Biochemist: The target is a putative pterin-4-alpha-carbinolamine dehydratase from Pseudomonadaceae.

Target sequence: MSDAQPSQVQAAAAEESRVSDEELTTLLEQIPDWNIRVRNGVKQLEKVYGFKDFKQALNFVNAVGGMAEKANHHPALLLEWGQVTVTWWSHEIKGLHPRDFQLASRTDELSK

Starting antibody Fv, numbered sequentially along each chain: VH: EVQLLESGGGLVQPGGSLRLSCAASGFTFSDYTMSWVRQAPGKGLEWVSAIYGDGGTSYYADSVKGRFTISRDNSKNTLYLQMNSLRDEDTAVYYCAKLGDWALGTDGDDWGQGTLVTVSS VL: DIQMTQSPSSLSASVGDRVTITCQASQDIHKFLNWYQQRPGKAPKLLIFEADKLQTGVPSRFSGSGSGTDFTFTISSLQPEDIATYYCQQDMFYPFTFGQGTKLEIK

Structure prediction before any mutation:
Amino acid sequence: MSDAQPSQVQAAAAEESRVSDEELTTLLEQIPDWNIRVRNGVKQLEKVYGFKDFKQALNFVNAVGGMAEKANHHPALLLEWGQVTVTWWSHEIKGLHPRDFQLASRTDELSK
Amino acid sequence: EVQLLESGGGLVQPGGSLRLSCAASGFTFSDYTMSWVRQAPGKGLEWVSAIYGDGGTSYYADSVKGRFTISRDNSKNTLYLQMNSLRDEDTAVYYCAKLGDWALGTDGDDWGQGTLVTVSS
Amino acid sequence: DIQMTQSPSSLSASVGDRVTITCQASQDIHKFLNWYQQRPGKAPKLLIFEADKLQTGVPSRFSGSGSGTDFTFTISSLQPEDIATYYCQQDMFYPFTFGQGTKLEIK
């Protein structure tokens, strides 16, 4: 324990900070249209939003960007004509934290 | 209960420096973005600077870029504003503010009572 | 930077009057708009956030509306303690700019 390398201590702390599989089930009930995706071993929350055209999709990207800056927590945003894919996760813990679910829910609010 | 107490204001000559402090209590300081807002006598509010909870990123108004530095010490629950190359137009009451986390919760902003900085020759 | 323009700069109204203040942003800020009250000699106080959400503890006579670039703040029935200067502020992108303020006085 006291001889652990800094990277090993950080990995253990990150694992304890990530939502458990039990918590995941409960938190997903709040955002039923979001999906869990795993990329490079990292769990992420992802949803695809549709829009009439590129301008409406861009406006949505800007709104999510504004929310992210104020929260100091940033998603991946993929903007395409008539479509935005939003992906939330916590980079520092390489996984999901309760804040990711709250921001996913707020992202839904911005879409209407 | 959130409390924010500014200090370090005073009279300073143009070209001089001051360091403002804001002692914070009643909340988990490191979770919140902190901001400085100023108000010249008889004038409106002017946003000055903000710093994220982790201290990693800071933002500044164009009027103070290069002269002012915002910082925080999360171990002391204290926000700072280092003001260099002060000008007459920097004369103002400086407020410390805790920004609300409306994206993640229902918390609103909280503001201190301000500290007066007077820049005159 | 996003410019915020308030109207009017000042107004006088009687107790019980409906008071309306407007705020215009230089670009689309969605609902990233706050309203503050500043009584003489006091620090500003947040009344409304996200354009139309009432801060906890704020009386229901205060309300906000709008989205995009045009926003409205309303006091439904003016009370003597509402004498203050009111500010809008955008919080979509840094710097989080304020409007010029609206000074409200009792006739």

Structural biologist: All structures and binding outcomes here are computer predictions, not measurements.

Biochemist: The first round is H:Trp102Pro + L:Asp28Glu, with H: and L: marking the binder's heavy and light chains and target residues unprefixed. H:Trp102, in CDR-H3, rests against Lys70 and Arg106; L:Asp28 has no stable contact. Before I order this, does it hurt binding?

Structural biologist: No, it is predicted to help, and becomes the template, the design we build on. The proline nestles against Met67, Lys70 and Ala71, while L:Glu28 grazes Asn59. H:Ala103 takes over Leu103 from H:Leu104, which also leaves Arg99, and L:Lys53 pairs with Glu109. The compact ring may suit this helical surface, though neither mutation is tested alone.

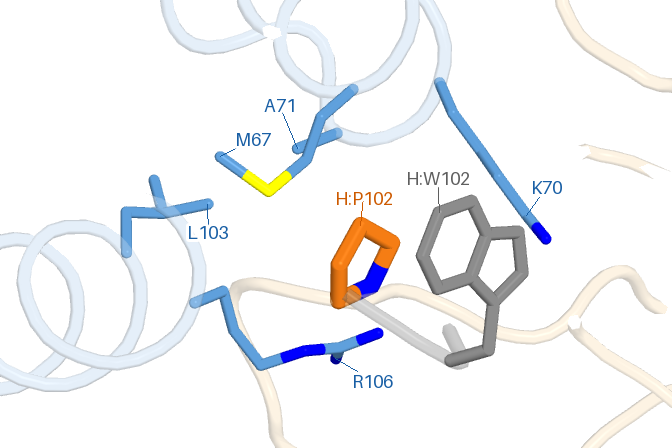
H:Trp102Pro, old side chain gray and new orange, with target Met67, Lys70, Ala71, Leu103 and Arg106 in blue. The close-ups each come from a single predicted structure, whose polar contacts are dashed; the description keeps to bonds found in a majority of the models.

Biochemist: L:His30, in CDR-L1, touches Asn59 and Ala63 and hydrogen-bonds to the Asn59 backbone. Would you expect L:His30Tyr to help engagement?

Structural biologist: No, I expect it to hinder engagement. Tyrosine keeps both neighbors and adds Asn62, but loses the hydrogen bond, which the extra packing may not repay.

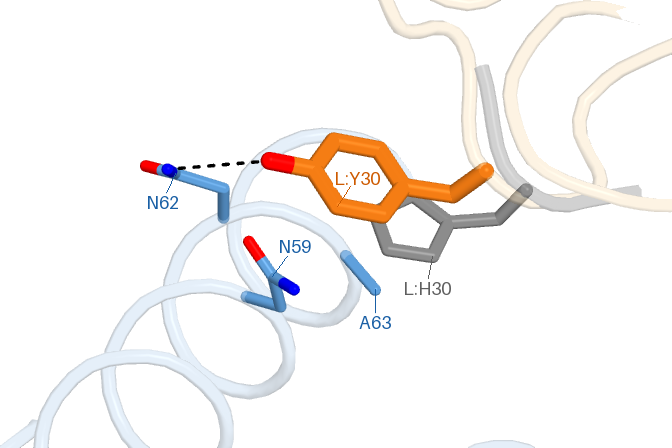
L:His30Tyr beside target Asn59, Asn62 and Ala63.

Biochemist: H:Thr33 skims Lys70, and L:Asp91, in CDR-L3, forms a salt bridge with it. Does H:Thr33Ser + L:Asp91Glu disrupt association?

Structural biologist: No, predicted association is about the same, so the template stays. Both new residues keep those contacts, and H:Asp109 also pairs with Lys70. Losses elsewhere, including the bridge from L:Lys53 to Glu109, may offset the gains.

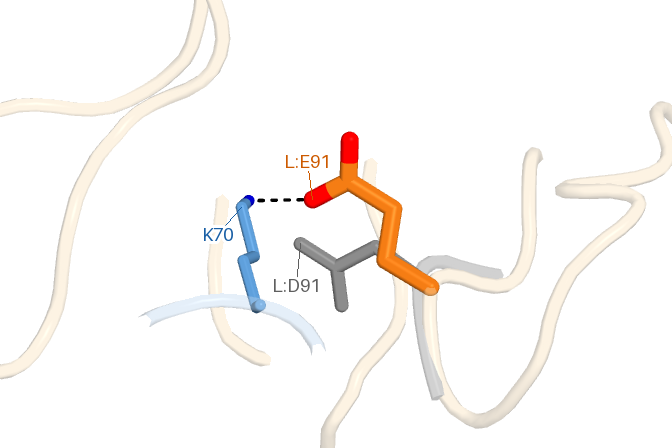
L:Asp91Glu beside target Lys70.

Biochemist: L:His30Val + L:Phe93Met replaces the histidine on Asn59 and Ala63 and a phenylalanine that brushes Asn62. Is it a stronger or weaker candidate?

Structural biologist: Weaker, by prediction. Valine reaches only Ala63, and methionine finds no lasting partner. Like tyrosine, valine loses the Asn59 hydrogen bond, a plausible cost, although the methionine could contribute.

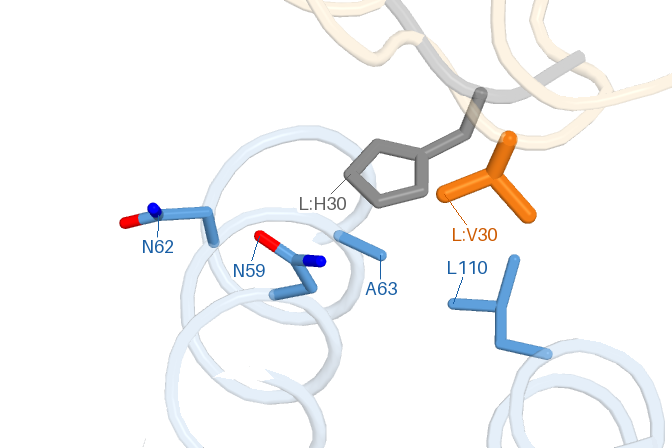
L:His30Val with target Asn59, Asn62, Ala63 and Leu110.

Biochemist: H:Pro102 lies against Met67, Lys70 and Ala71. Tag H:Pro102Gly as better, worse or a tie.

Structural biologist: Worse, as modelled. Glycine makes a backbone hydrogen bond to Arg106 but gives up the ring's packing, and probably loosens the loop.

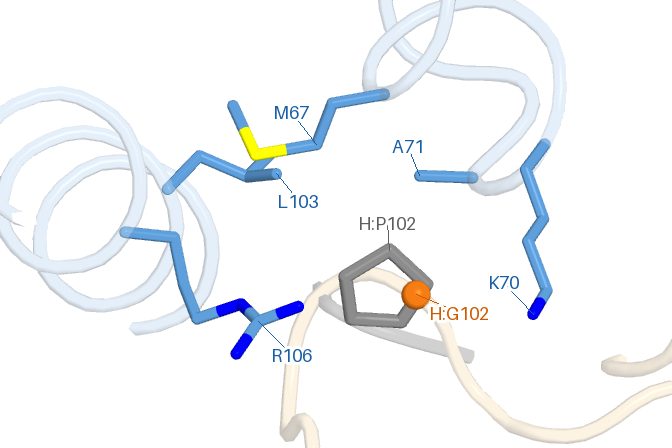
H:Pro102Gly with target Met67, Lys70, Ala71, Leu103 and Arg106.

Biochemist: H:Leu99, in CDR-H3, has no consistent target contact. Is H:Leu99Asp expected to keep, gain or lose binding?

Structural biologist: It is expected to gain, and becomes the template. The aspartate also stays off the target, but H:Asp101 now forms a salt bridge with Arg99 and the H:Pro102 backbone bonds to Arg106, while H:Tyr52 loses its bond to the Glu69 side chain. The effect looks indirect, perhaps through loop shape or added negative charge near the arginines.

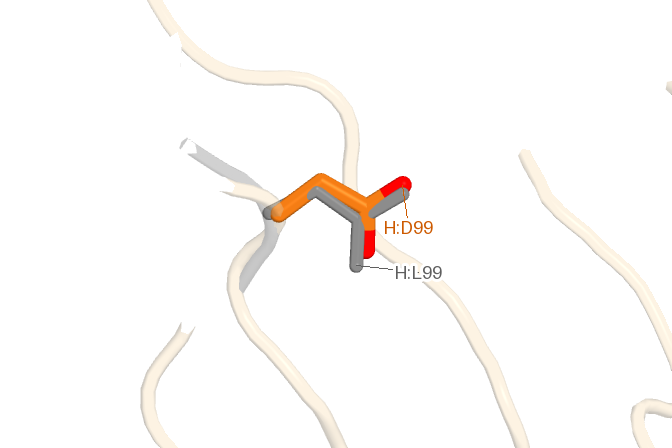
H:Leu99Asp, with no target residue close enough to draw.

Biochemist: Next is H:Tyr52Arg + H:Pro102Arg. The CDR-H2 tyrosine bonds to the Glu69 backbone and leans on Asn72; the proline contacts Met67, Lys70, Ala71 and Arg106. Before it goes on the order sheet, does it hurt binding?

Structural biologist: Yes, predicted binding suffers badly. H:Arg52 keeps the tyrosine's contacts and adds a salt bridge to Glu69, but H:Arg102 retains only the backbone bond to Arg106. The Arg99 bridge and H:Ala103's contact with Leu103 also go. A new charge pair apparently cannot compensate for a poorly seated CDR-H3.

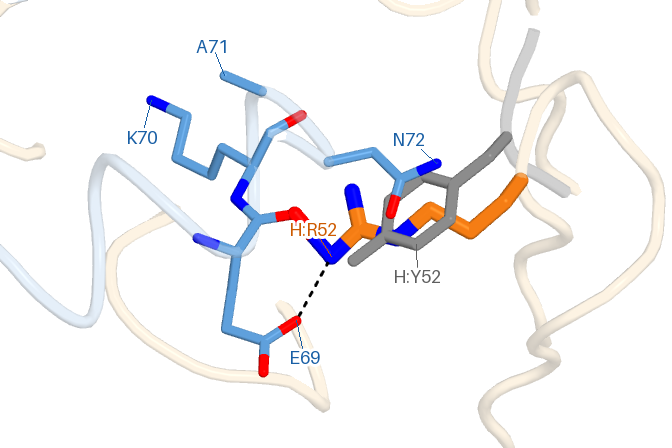
H:Tyr52Arg with target Glu69, Lys70, Ala71 and Asn72.

Biochemist: H:Tyr52Lys + H:Asp101Tyr changes that tyrosine on Glu69 and Asn72, and the aspartate paired with Arg99. Should it help engagement?

Structural biologist: No, it is predicted to hinder it severely. No reliable bound arrangement emerges, so I cannot describe new contacts. Removing Arg99's acidic partner is one possible cause.

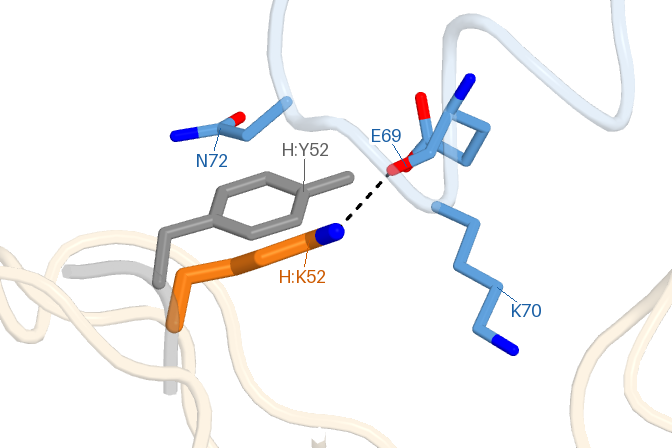
H:Tyr52Lys with target Glu69, Lys70 and Asn72.

Biochemist: L:Phe32, in CDR-L1, covers Ala63, Gly66 and Met67. Does L:Phe32Tyr disrupt association?

Structural biologist: Yes, modelled association drops sharply. Tyrosine keeps the packing and bonds to the Ala63 and Met67 backbones. Despite some gains elsewhere, the Arg99 bridge, the proline's bond to Arg106 and L:His30's bond to Asn59 disappear. Fitting a hydroxyl against this largely nonpolar patch may shift the other contacts out of register.

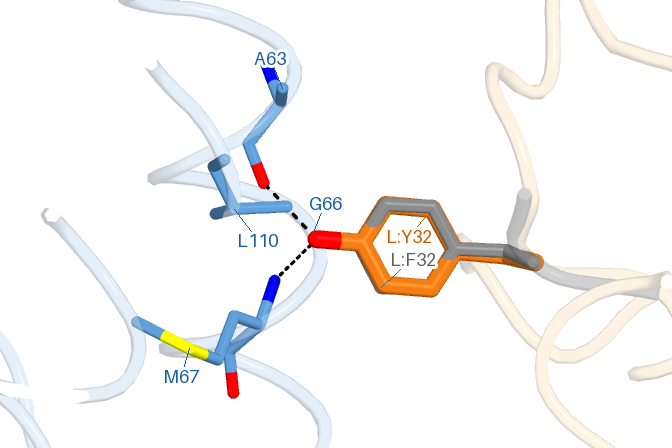
L:Phe32Tyr with target Ala63, Gly66, Met67 and Leu110.

Biochemist: H:Asp101Asn + H:Pro102Trp alters Arg99's partner and the proline on Met67, Lys70, Ala71 and Arg106. Stronger or weaker?

Structural biologist: Weaker, the prediction suggests. Neutral asparagine loses the salt bridge and only grazes Ala71. Tryptophan meets Met67, Lys70 and Arg106, but lacks the Ala71 contact and backbone bond. Either loss could matter.

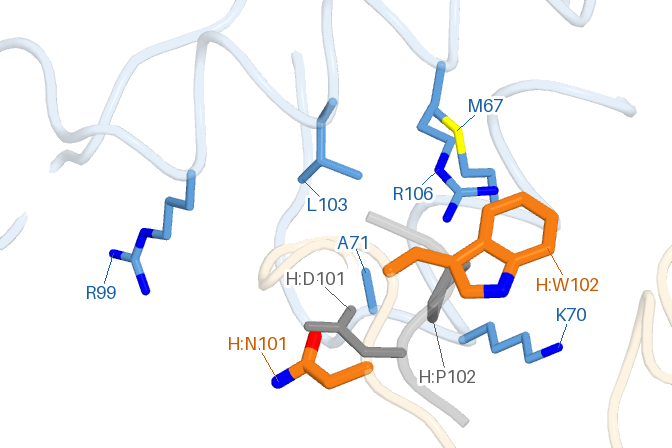
H:Asp101Asn + H:Pro102Trp with target Met67, Lys70, Ala71, Arg99 and Arg106.

Biochemist: H:Gly100 just brushes Lys70. Is H:Gly100Ala better, worse or a tie?

Structural biologist: It computes as worse. Alanine touches Lys70 just as lightly, and although H:Tyr52 regains its bond to the Glu69 side chain, H:Asp101 loses Arg99. Glycine may permit a backbone shape that aims its neighbor at the arginine.

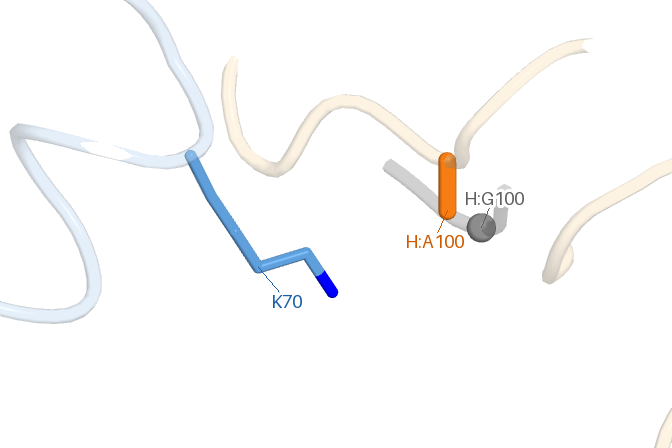
H:Gly100Ala beside target Lys70.

Biochemist: H:Tyr52 holds Glu69 and Asn72, and L:Phe96 skims Lys70. Should H:Tyr52Asp + L:Phe96His keep, gain or lose binding?

Structural biologist: It is expected to lose binding. Aspartate hydrogen-bonds to Asn72 but lets go of Glu69, whose charge may repel it. The histidine makes no persistent contact, so both may contribute.

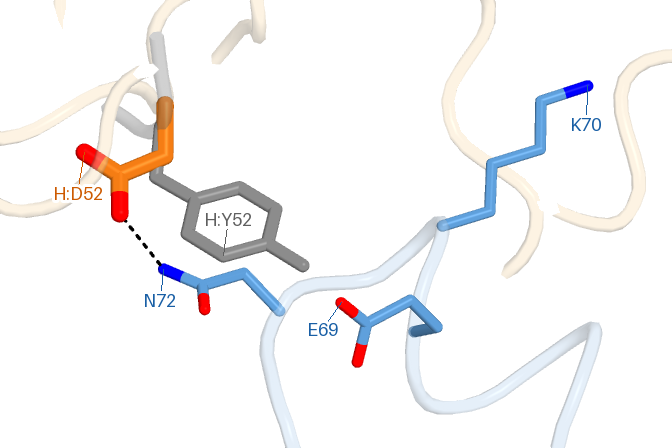
H:Tyr52Asp with target Glu69, Lys70 and Asn72.

Biochemist: This round is H:Pro102Trp + H:Ala103Tyr. The proline sits on Met67, Lys70 and Ala71, the alanine on Arg99 and Leu103. Before I order it, does binding suffer?

Structural biologist: Yes, heavily, in the prediction. Tryptophan keeps Met67, Lys70 and the backbone bond to Arg106, while tyrosine covers Ala71, Arg99 and Leu103. The Arg99 salt bridge breaks, perhaps because adjacent large rings crowd the loop.

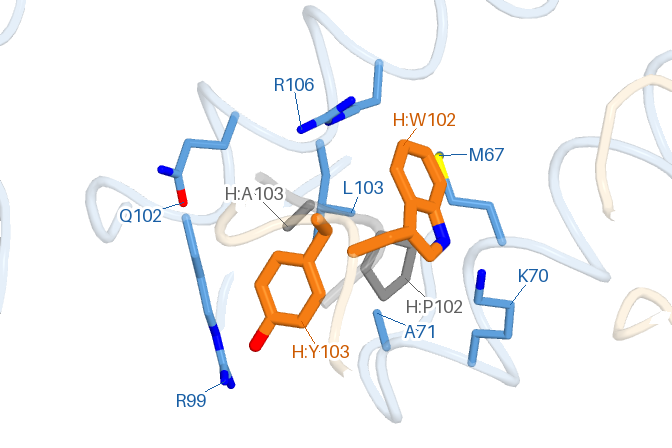
H:Pro102Trp + H:Ala103Tyr with target Met67, Lys70, Ala71, Arg99, Leu103 and Arg106.

Biochemist: H:Tyr52Asp + H:Ala103Pro replaces the tyrosine on Glu69 and Asn72 and the alanine on Arg99 and Leu103. Would you expect it to help?

Structural biologist: No, predicted engagement is far poorer. The binder's placement is too uncertain for contacts to explain why.

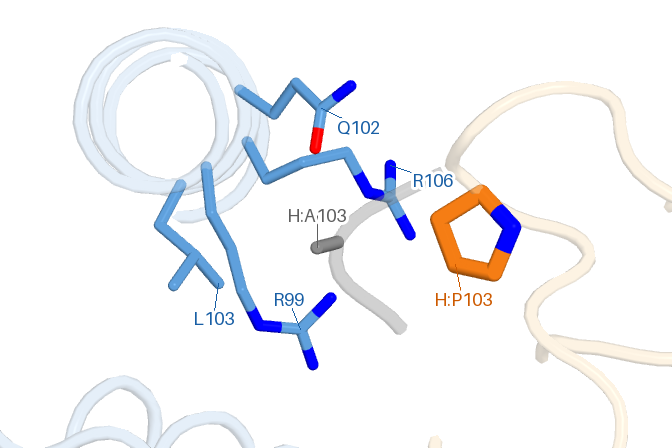
H:Ala103Pro laid onto the template's pose, with target Arg99, Gln102, Leu103 and Arg106.

Biochemist: H:Gly100 and L:Phe93 make only glancing contact, with Lys70 and Asn62 respectively. Does H:Gly100Asn + L:Phe93Trp disrupt association?

Structural biologist: No, computed association is essentially unaffected, and the template stays. H:Asn100 makes a backbone hydrogen bond to Lys70, and tryptophan spreads over Gly65, Gly66 and Glu69. However, the Arg99 bridge goes, as with H:Gly100Ala, and H:Pro102 leaves Lys70 and Ala71. Gains and losses may cancel.

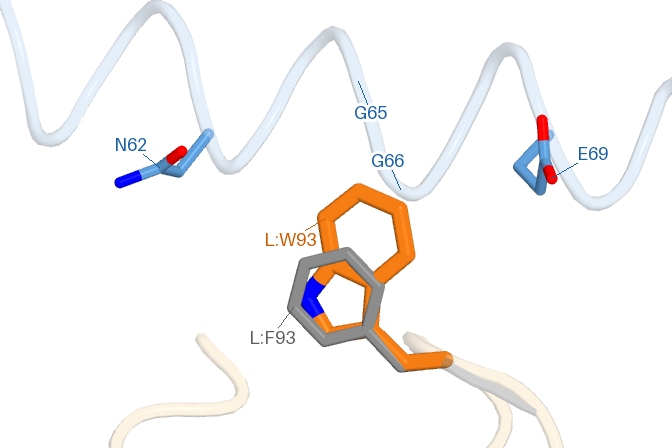
L:Phe93Trp with target Asn62, Gly65, Gly66 and Glu69.

Biochemist: With H:Tyr52 on Glu69 and Asn72, and H:Asp101 on Arg99, would H:Tyr52Ser + H:Asp101Glu be a stronger or weaker candidate?

Structural biologist: Weaker, as modelled. Glutamate preserves the salt bridge, while serine touches only Asn72. That suggests the missing tyrosine matters, without clearing the longer acid.

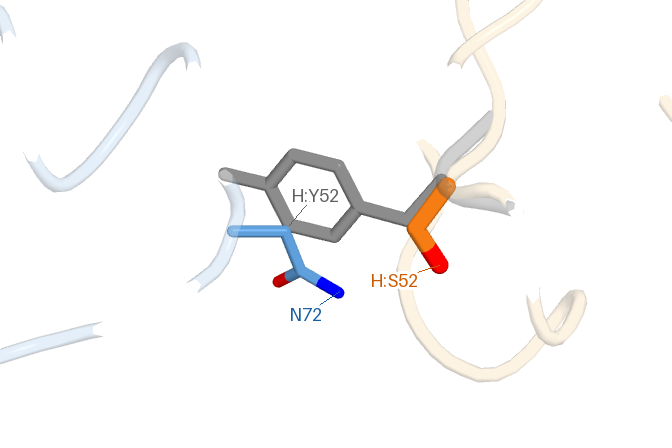
H:Tyr52Ser beside target Asn72, with the old binder laid onto the new pose.

Biochemist: H:Pro102Phe + H:Ala103Pro changes the proline on Met67, Lys70 and Ala71 and the alanine on Arg99 and Leu103. Better, worse or a tie?

Structural biologist: Worse, by prediction. Phenylalanine lies against Lys70 and Arg106. The new proline takes over the old one's contacts, including the backbone bond to Arg106, and reaches Leu103. The Arg99 bridge is lost again, which may outweigh this extensive packing.

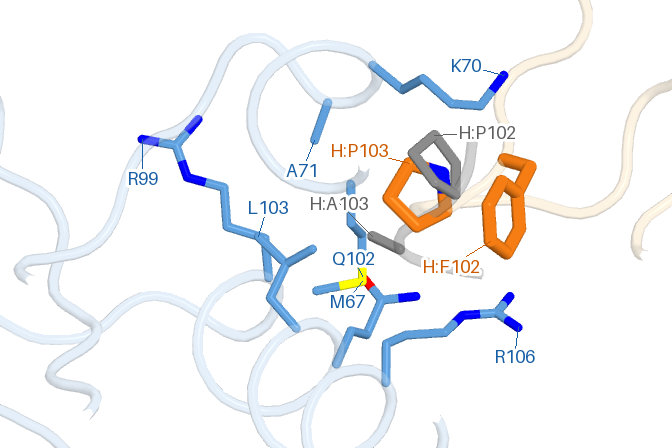
H:Pro102Phe + H:Ala103Pro with target Met67, Lys70, Ala71, Arg99, Leu103 and Arg106.

Biochemist: L:Asp91 pairs with Lys70, and L:Phe93 grazes Asn62. Is L:Asp91Glu + L:Phe93Glu expected to keep, gain or lose binding?

Structural biologist: It is expected to gain, and becomes the template. L:Glu91 keeps the salt bridge, L:Glu93 has no settled contact, L:Met92 gains Gly66, and L:His30 loses its hydrogen bond. These contacts do not readily explain the gain. L:Asp91Glu tied earlier, but with another partner and template, so neither mutation can take sole credit.

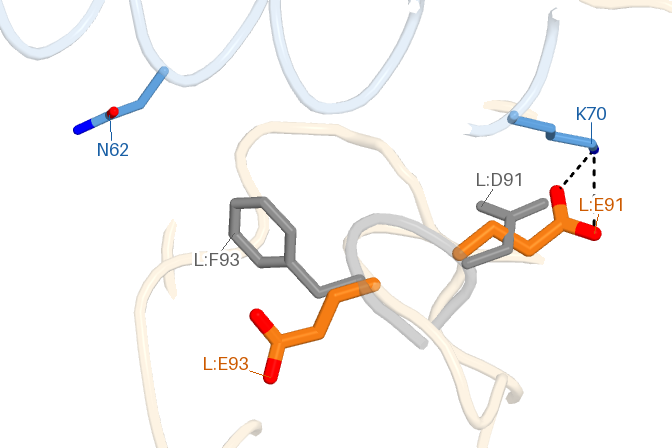
L:Asp91Glu + L:Phe93Glu with target Asn62 and Lys70.

Biochemist: Which design is best overall?

Structural biologist: This template, which is predicted to bind far better than the start and has a confidently modelled interface. It carries H:Leu99Asp + H:Trp102Pro + L:Asp28Glu + L:Asp91Glu + L:Phe93Glu.

Final sequence: VH: EVQLLESGGGLVQPGGSLRLSCAASGFTFSDYTMSWVRQAPGKGLEWVSAIYGDGGTSYYADSVKGRFTISRDNSKNTLYLQMNSLRDEDTAVYYCAKDGDPALGTDGDDWGQGTLVTVSS VL: DIQMTQSPSSLSASVGDRVTITCQASQEIHKFLNWYQQRPGKAPKLLIFEADKLQTGVPSRFSGSGSGTDFTFTISSLQPEDIATYYCQQEMEYPFTFGQGTKLEIK

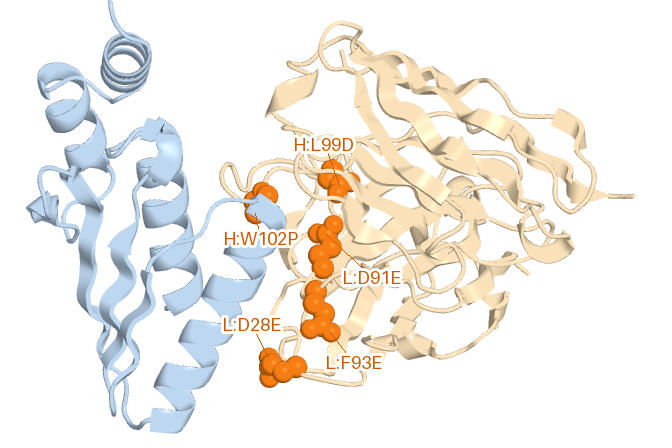
The final complex, target pale blue and binder pale orange, with side chains that differ from the start as orange spheres.

Biochemist: What does this target want from a binder?

Structural biologist: The predictions favor acids facing its basic residues: H:Asp101 at Arg99, L:Glu91 at Lys70 and L:Glu50 at Arg106, with H:Asp99 helping without direct contact. They favor compact residues in CDR-H3: H:Gly100, H:Pro102 against Lys70 and Ala71, and H:Ala103 against Arg99 and Leu103. Around these, L:Phe32 supplies a nonpolar ring over Ala63, Gly66 and Met67, L:His30 fits against Asn59 and Ala63, and H:Tyr52 and H:Tyr59 hydrogen-bond to Glu69.

They argue against a hydroxyl on L:Phe32, tyrosine or valine for L:His30, alanine for H:Gly100 and glycine for H:Pro102. Bulky replacements for H:Pro102 or H:Ala103, and every replacement tried for H:Tyr52, also fare poorly, though only paired mutations show this. An extra hydrogen bond or salt bridge does not seem worth unseating the contacts CDR-H3 already makes.